The target, a YolD-like family protein from Oceanobacillus: MNDRGSIKWTAMMLPEHVEYLRKKKKESQKISKPVIDAQQLDYMEQQLQFATINNSSITITYYDDGEMQTTTCQASNIKVTKKHLQLNMDNDTLEFPLNNLLNIESE

The starting binder, a nanobody: QVQLVESGGGLVQAGGSLRLSCAASGFTVSDYSMAWFRRAPGKEREFVAAIGGSGDSQYYTDSVKGRFTISRDHAKNTVSLQMNSLRPEDTAVYYCARARRVIRLRREDSYDYWGQGTRVTVSA

The site centres on a target strand running from Thr93 to Pro97. The binder's CDR3 loop pairs with it backbone to backbone through Ile103 and Leu105, while CDR1 and CDR2 supply hydrogen bonds to target residues including His84, Gln86 and Glu95. Numbering is sequential along each chain and follows no antibody scheme.

Nothing here is measured in a lab: the structures and the effect of each swap are both computed. Each variant is built on, and compared with, the best design so far, called the working design.

## Variant 1: p.Val102Glu

The swap p.Val102Glu in the binder is expected to lower affinity for the target. This CDR3 valine rests against target Tyr62, Asp64 and Phe96, and with glutamate the binder cannot be placed reliably. A negative charge probably sits poorly beside aromatic rings and an aspartate. Valine stays.

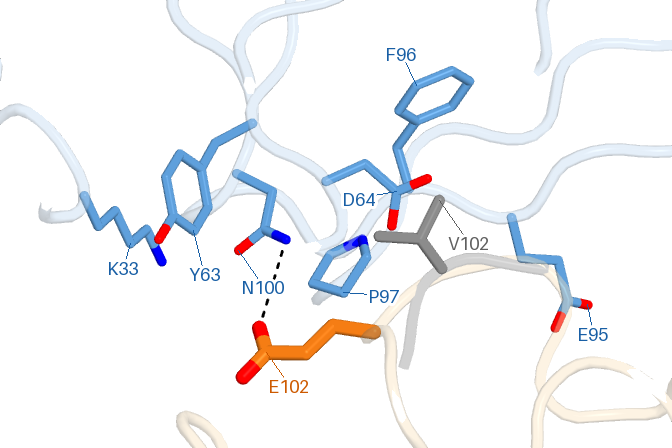
The p.Val102Glu swap, with the old side chain gray, the new one orange, and target residues including Asp64 and Phe96 blue. Here and below, any dashes link polar atoms that lie close in one sampled model; only those that persist from model to model count as bonds in the text.

## Variant 2: p.Gly53Arg

Consider p.Gly53Arg, in CDR2. Relative to the working design, predicted affinity is about unchanged. The glycine backbone hydrogen-bonds to target Glu95. The arginine variant's placement is uncertain, so contacts cannot explain why so large a side chain is tolerated. Glycine is kept.

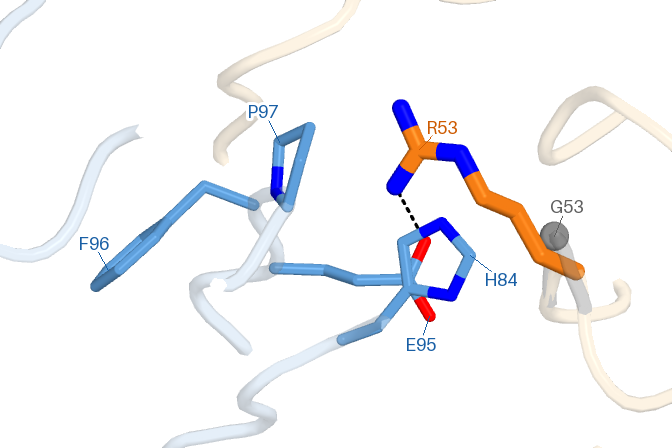
Binder p.Gly53Arg with target His84, Glu95, Phe96 and Pro97.

## Variant 3: p.Arg106Tyr

For the p.Arg106Tyr variant, binding is predicted to be weaker. This CDR3 arginine lies against target Asp92 and hydrogen-bonds to it through the backbone, whereas tyrosine yields no dependable model of the complex. A flexible, positive side chain may suit that acidic loop residue better. Arginine remains.

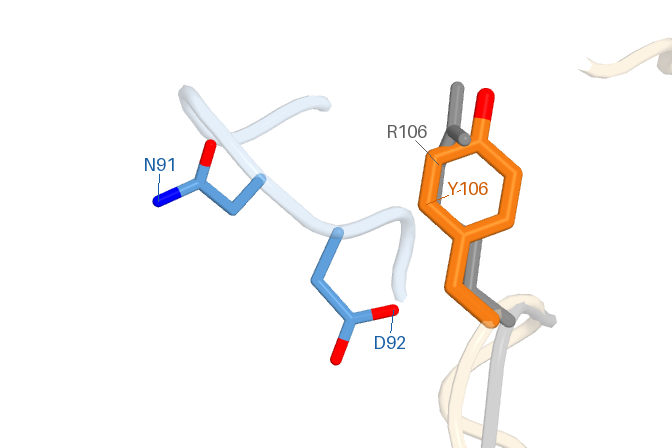
Binder p.Arg106Tyr beside target Asn91 and Asp92.

## Variant 4: p.Val102Trp

Variant p.Val102Trp, modelled against the target, shows a loss in affinity. Valine's fit against target Tyr62, Asp64 and Phe96 gives way to an uncertain arrangement. Tryptophan is also hydrophobic, so its bulk is the likelier problem, and the swap is dropped.

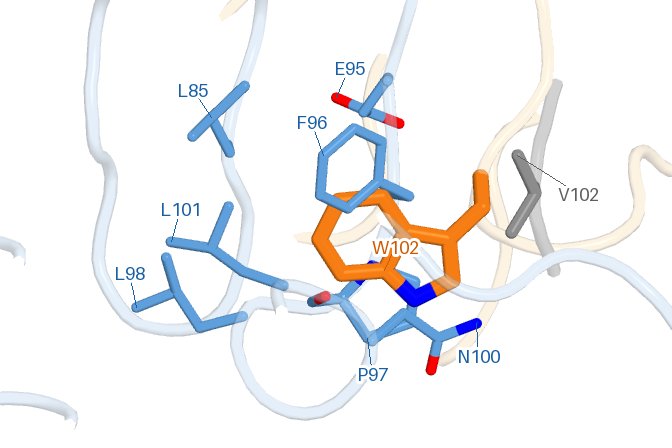
Binder p.Val102Trp laid onto the earlier design's pose, with target residues including Phe96, Pro97 and Leu101.

## Variant 5: p.Arg101Glu

The CDR3 swap p.Arg101Glu is expected to raise affinity. Arginine only grazes target Glu95, Phe96 and Pro97. Glutamate forms a salt bridge with target Lys33, rests against target Pro97 and Asn100, and hydrogen-bonds to that asparagine. Reversing the charge seems to turn a nearby lysine into a partner. Glu101 enters the working design.

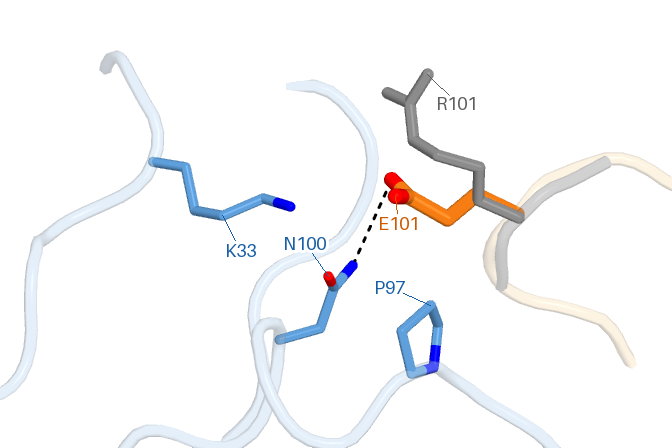
Binder p.Arg101Glu with target Lys33, Pro97 and Asn100.

## Variant 6: p.Arg104Leu

Now take p.Arg104Leu, also in CDR3. Computed affinity rises sharply. In the working design arginine leans on target Met89, while leucine settles against target Asp92 and Leu94. A compact nonpolar side chain plausibly matches the target's leucine better than a long charged one.

Elsewhere, binder Ser57 regains its starting hydrogen bond to target Gln86, and binder Arg100 loses a salt bridge to target Asp64. Leu104 is carried forward with Glu101.

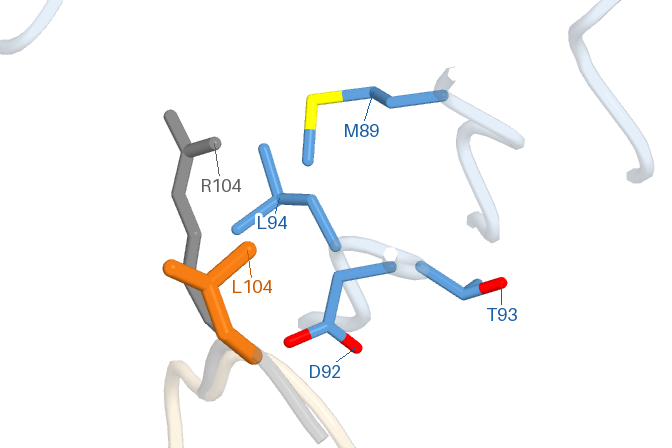
Binder p.Arg104Leu among target Met89, Asp92, Thr93 and Leu94.

## Variant 7: p.Gly53Leu

With p.Gly53Leu, the nanobody is predicted to bind far worse. Glycine offers a backbone hydrogen bond to target Glu95, and the leucine variant has no trustworthy placement. Size alone is an incomplete explanation, since arginine makes little difference here in the starting design. Glycine stays.

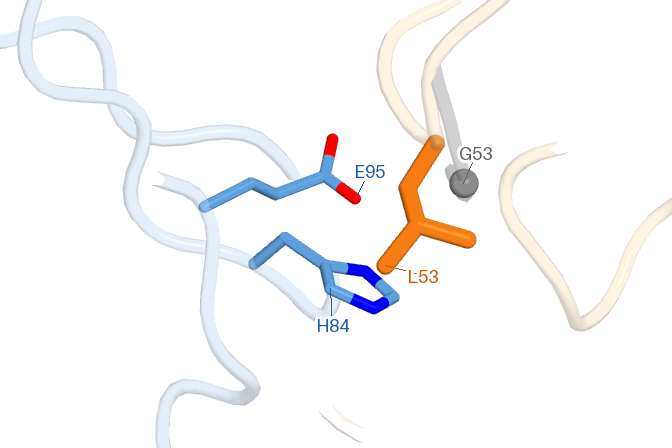
Binder p.Gly53Leu overlaid on the earlier design's pose, near target His84 and Glu95.

## Variant 8: p.Arg106Tyr

Variant p.Arg106Tyr, now alongside Glu101 and Leu104, gives a large predicted loss in affinity. Arginine still engages target Asp92, and tyrosine again leaves the complex unresolved. A loss in both backgrounds suggests a local preference, so arginine is retained.

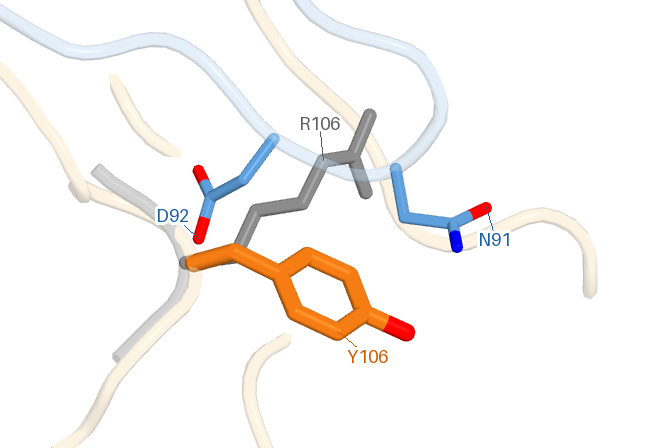
Binder p.Arg106Tyr superimposed on the earlier design's pose, with target Asn91 and Asp92.

## Variant 9: p.Ile103Val

The swap p.Ile103Val in CDR3 is expected to raise affinity. Both residues pair their backbone with that of target Glu95, but in this background only valine also nestles against it. Being one carbon smaller may let the loop sit more snugly.

The salt bridge from binder Arg100 to target Asp64 returns, while binder Ser54 loses its packing against target Lys83 and binder Ser57 its hydrogen bond to target Lys79. Val103 joins the working design.

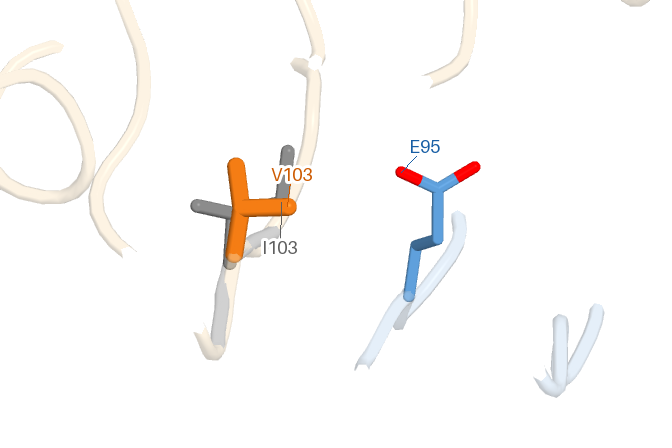
Binder p.Ile103Val next to target Glu95.

## Variant 10: p.Gly52Lys

Consider p.Gly52Lys, in CDR2. Predicted affinity falls below that of the working design. Glycine hardly reaches target Glu95, whereas lysine forms a salt bridge with it and both touches and hydrogen-bonds to target Gln86. Binder Ser54 and Arg106 also gain hydrogen bonds, to target Glu95 and the target Asn91 backbone respectively.

However, binder Asp31 loses its salt bridge to target Lys83, and binder Gly53 and Ser54 lose their hydrogen bonds to target Glu95 and Thr81. The lysine may make room by displacing its neighbours, so a new salt bridge must be weighed against what it disturbs. Glycine is kept.

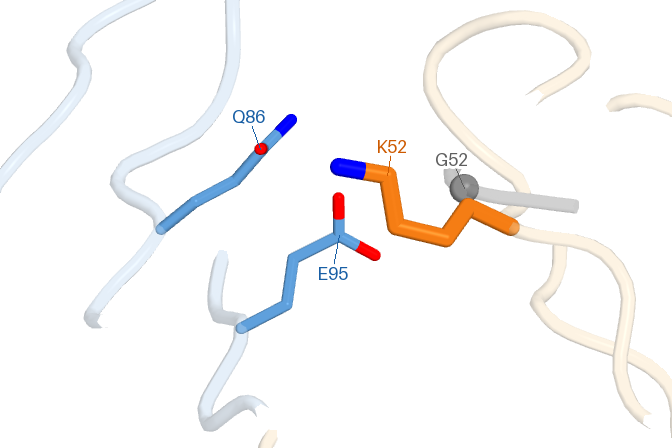
Binder p.Gly52Lys with target Gln86 and Glu95.

## Variant 11: p.Asp31Asn

For the p.Asp31Asn variant, modelled binding is about the same. The CDR1 aspartate forms a salt bridge with target Lys83, while neutral asparagine merely brushes target Lys83 and His84. The bridge appears to add little, as is common for charge pairs open to water. Aspartate remains.

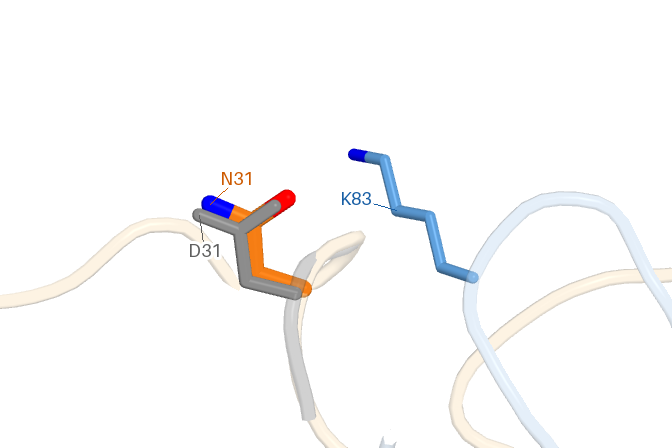
Binder p.Asp31Asn beside target Lys83.

## Variant 12: p.Val102Gln

Variant p.Val102Gln brings a large loss in computed affinity. Glutamine keeps valine's contacts with target Tyr62, Asp64 and Phe96 and adds a hydrogen bond to the target Tyr63 backbone. Binder Ser57 also gains one to target Lys79. These contacts do not explain the loss, though stripping water from an amide to place it among aromatic rings may be costly. Valine stays.

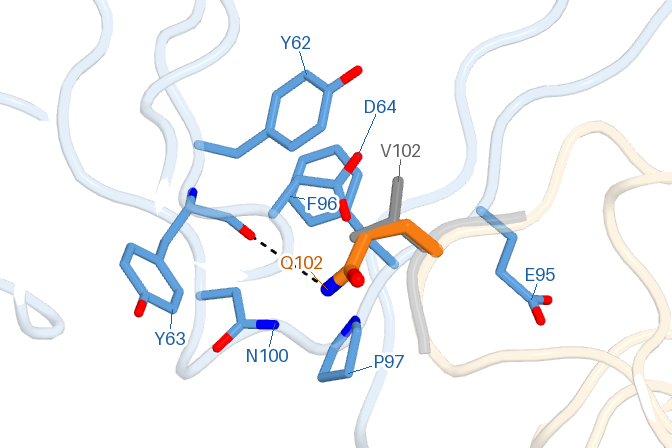
Binder p.Val102Gln with target residues including Tyr62, Tyr63, Asp64 and Phe96.

## Variant 13: p.Glu101Ile

The swap p.Glu101Ile is expected to lower affinity. Isoleucine still meets target Pro97 but cannot make the salt bridge to target Lys33 or the hydrogen bond to target Asn100. Binder Asp31 also loses its bridge to target Lys83. Since arginine fares worse here too, glutamate's acidic group probably matters, and it is retained.

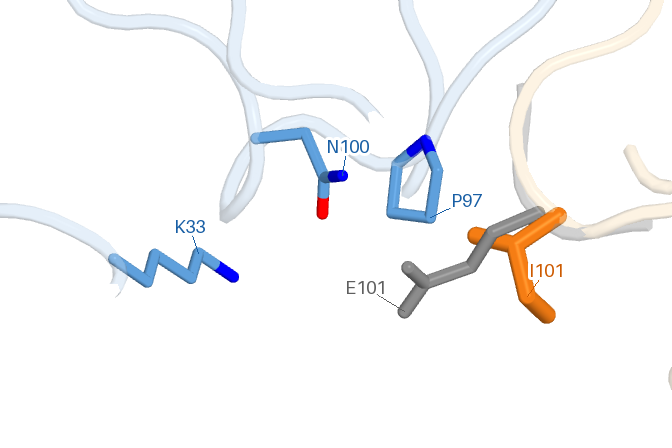
Binder p.Glu101Ile near target Lys33, Pro97 and Asn100.

## Variant 14: p.Leu105Ile

Take p.Leu105Ile, in CDR3. Predicted affinity is neither clearly raised nor lowered. Like leucine, isoleucine lies against target Thr93 and makes backbone hydrogen bonds to target Asp92 and Thr93. Binder Ser54 adds a hydrogen bond to the target Lys83 backbone. The isomers seem to do the same job, and leucine stays.

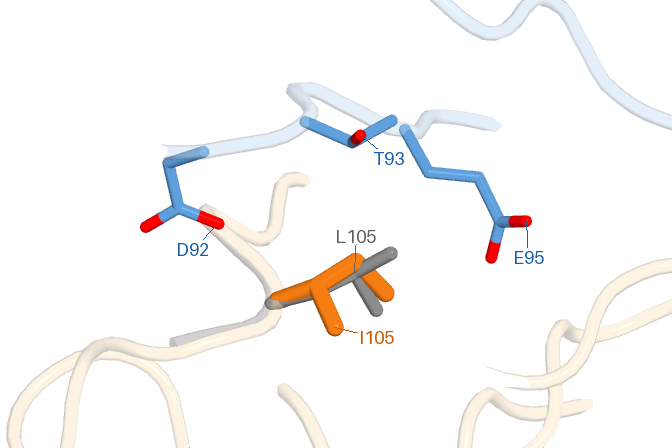
Binder p.Leu105Ile with target Asp92, Thr93 and Glu95.

## Variant 15: p.Val103Phe

For p.Val103Phe, binding is predicted to be much weaker. Valine sits against target Glu95 within the strand pairing, and phenylalanine leaves the binder's position in doubt. Together with valine's advantage over isoleucine, this suggests that space here is limited. Valine is kept.

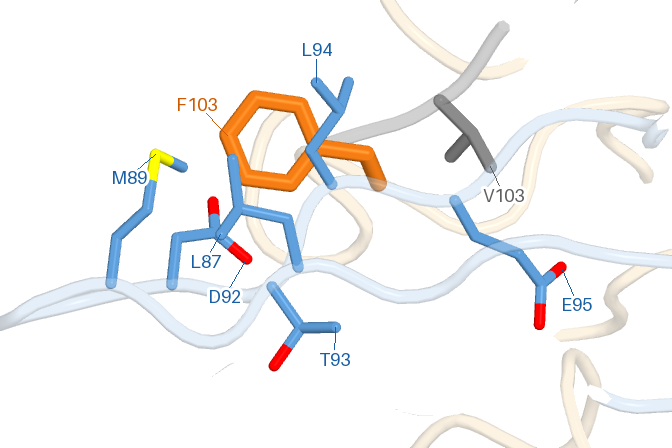
Binder p.Val103Phe laid onto the earlier design's pose, with target residues including Leu87, Leu94 and Glu95.

## Variant 16: p.Ser57Thr

Variant p.Ser57Thr, modelled against the target, shows essentially no change in affinity. The CDR2 serine hydrogen-bonds to target Gln86, while threonine only skims target Lys79 and Gln86. The bridge from binder Asp31 to target Lys83 also disappears. Neither polar contact seems essential, and serine remains.

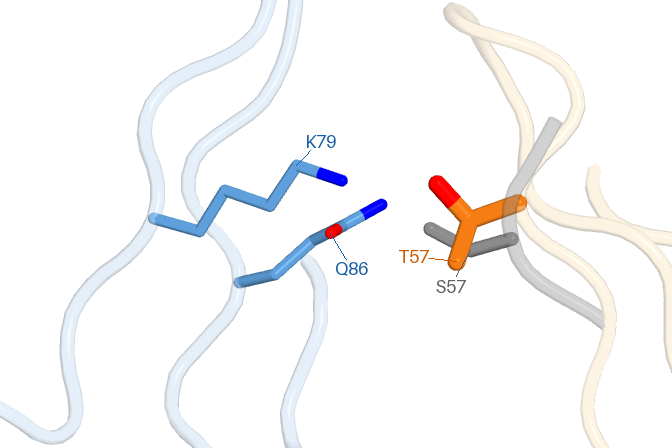
Binder p.Ser57Thr beside target Lys79 and Gln86.

## Variant 17: p.Leu105Ser

The swap p.Leu105Ser is expected to lower affinity greatly. Leucine covers target Thr93 while its backbone bonds to target Asp92 and Thr93, and with serine no reliable complex emerges. Serine could in principle make the same backbone bonds, so the nonpolar bulk shared by leucine and isoleucine probably supports the pairing. Leucine is retained.

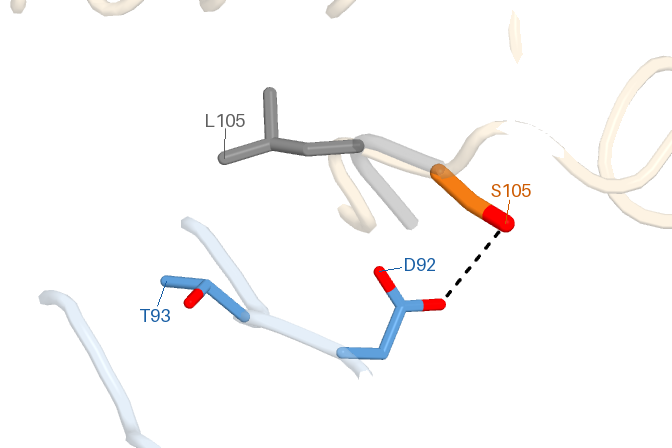
Binder p.Leu105Ser with target Asp92 and Thr93.

## Variant 18: p.Val102Trp

Consider p.Val102Trp in the current background. Relative to the working design, predicted affinity is far lower. Tryptophan keeps the contacts with target Tyr62, Asp64 and Phe96 and also reaches target Leu94. Binder Ser54 gains packing against target Lys83 and a hydrogen bond to its backbone, and binder Ser57 bonds to target Lys79. The added contacts do not account for the result, but the large ring may strain the loop's fit. Valine stays.

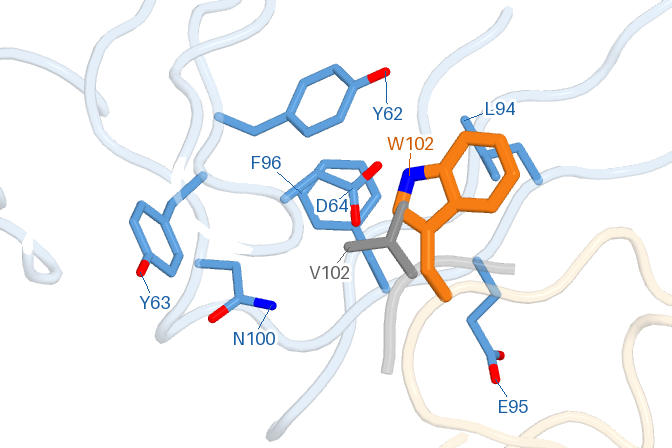
Binder p.Val102Trp among target residues including Tyr62, Asp64, Leu94 and Phe96.

## Variant 19: p.Asp31Phe

With p.Asp31Phe, the nanobody is predicted to bind about as well as before. The salt bridge to target Lys83 goes, and phenylalanine finds no lasting partner, although binder Ser54 now rests against target Thr81. As with asparagine, the result suggests that position 31 contributes little. The swap is not adopted.

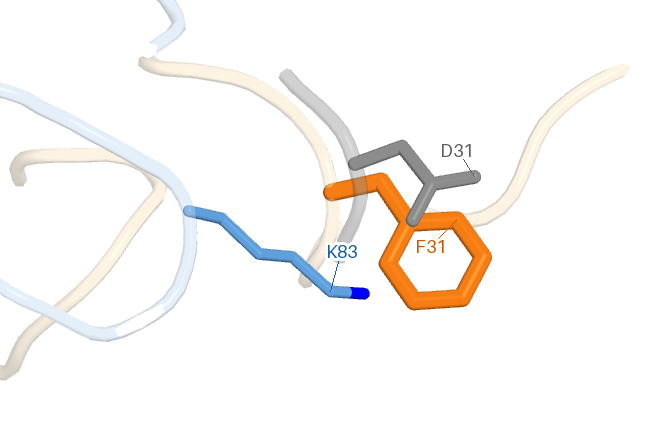
Binder p.Asp31Phe near target Lys83.

## The resulting design

The best design overall combines p.Arg101Glu, p.Ile103Val and p.Arg104Leu, all in CDR3. It is predicted to bind far better than the starting nanobody, and its interface is modelled with confidence.

Its sequence: QVQLVESGGGLVQAGGSLRLSCAASGFTVSDYSMAWFRRAPGKEREFVAAIGGSGDSQYYTDSVKGRFTISRDHAKNTVSLQMNSLRPEDTAVYYCARAREVVLLRREDSYDYWGQGTRVTVSA

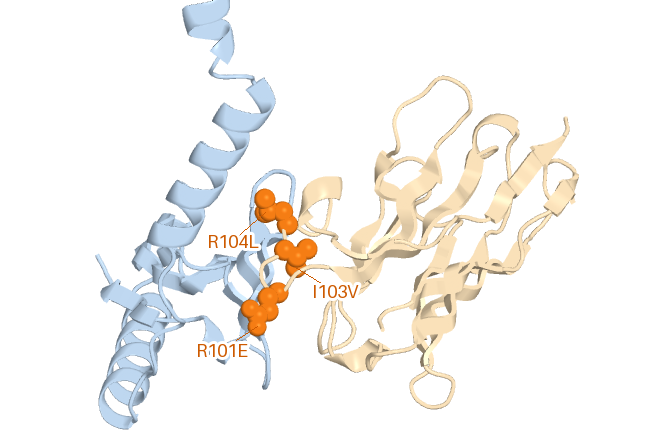
The whole final complex, with the target pale blue, the binder pale orange, and side chains that differ from the start as orange spheres.

## What this target wants

The predictions favor a CDR3 that pairs its backbone with target Thr93 and Glu95 and carries modestly sized nonpolar side chains at positions 102 to 105. Valine is preferred at 102, against target Tyr62 and Phe96, and at 103, against target Glu95. Leucine suits 104, beside target Leu94, and either leucine or isoleucine serves at 105. Charged residues flank this stretch, with binder Glu101 meeting target Lys33 and Asn100, and binder Arg106 lying against target Asp92.

Outside CDR3, binder positions 31 and 57 tolerate the swaps tried, while glycine is the safest choice at 52 and 53. The predictions argue against aromatic residues at 102, 103 and 106, polar replacements at 102 and 105, and giving up the acidic group at 101. They favor a close fit along the target strand over larger side chains that merely add contacts.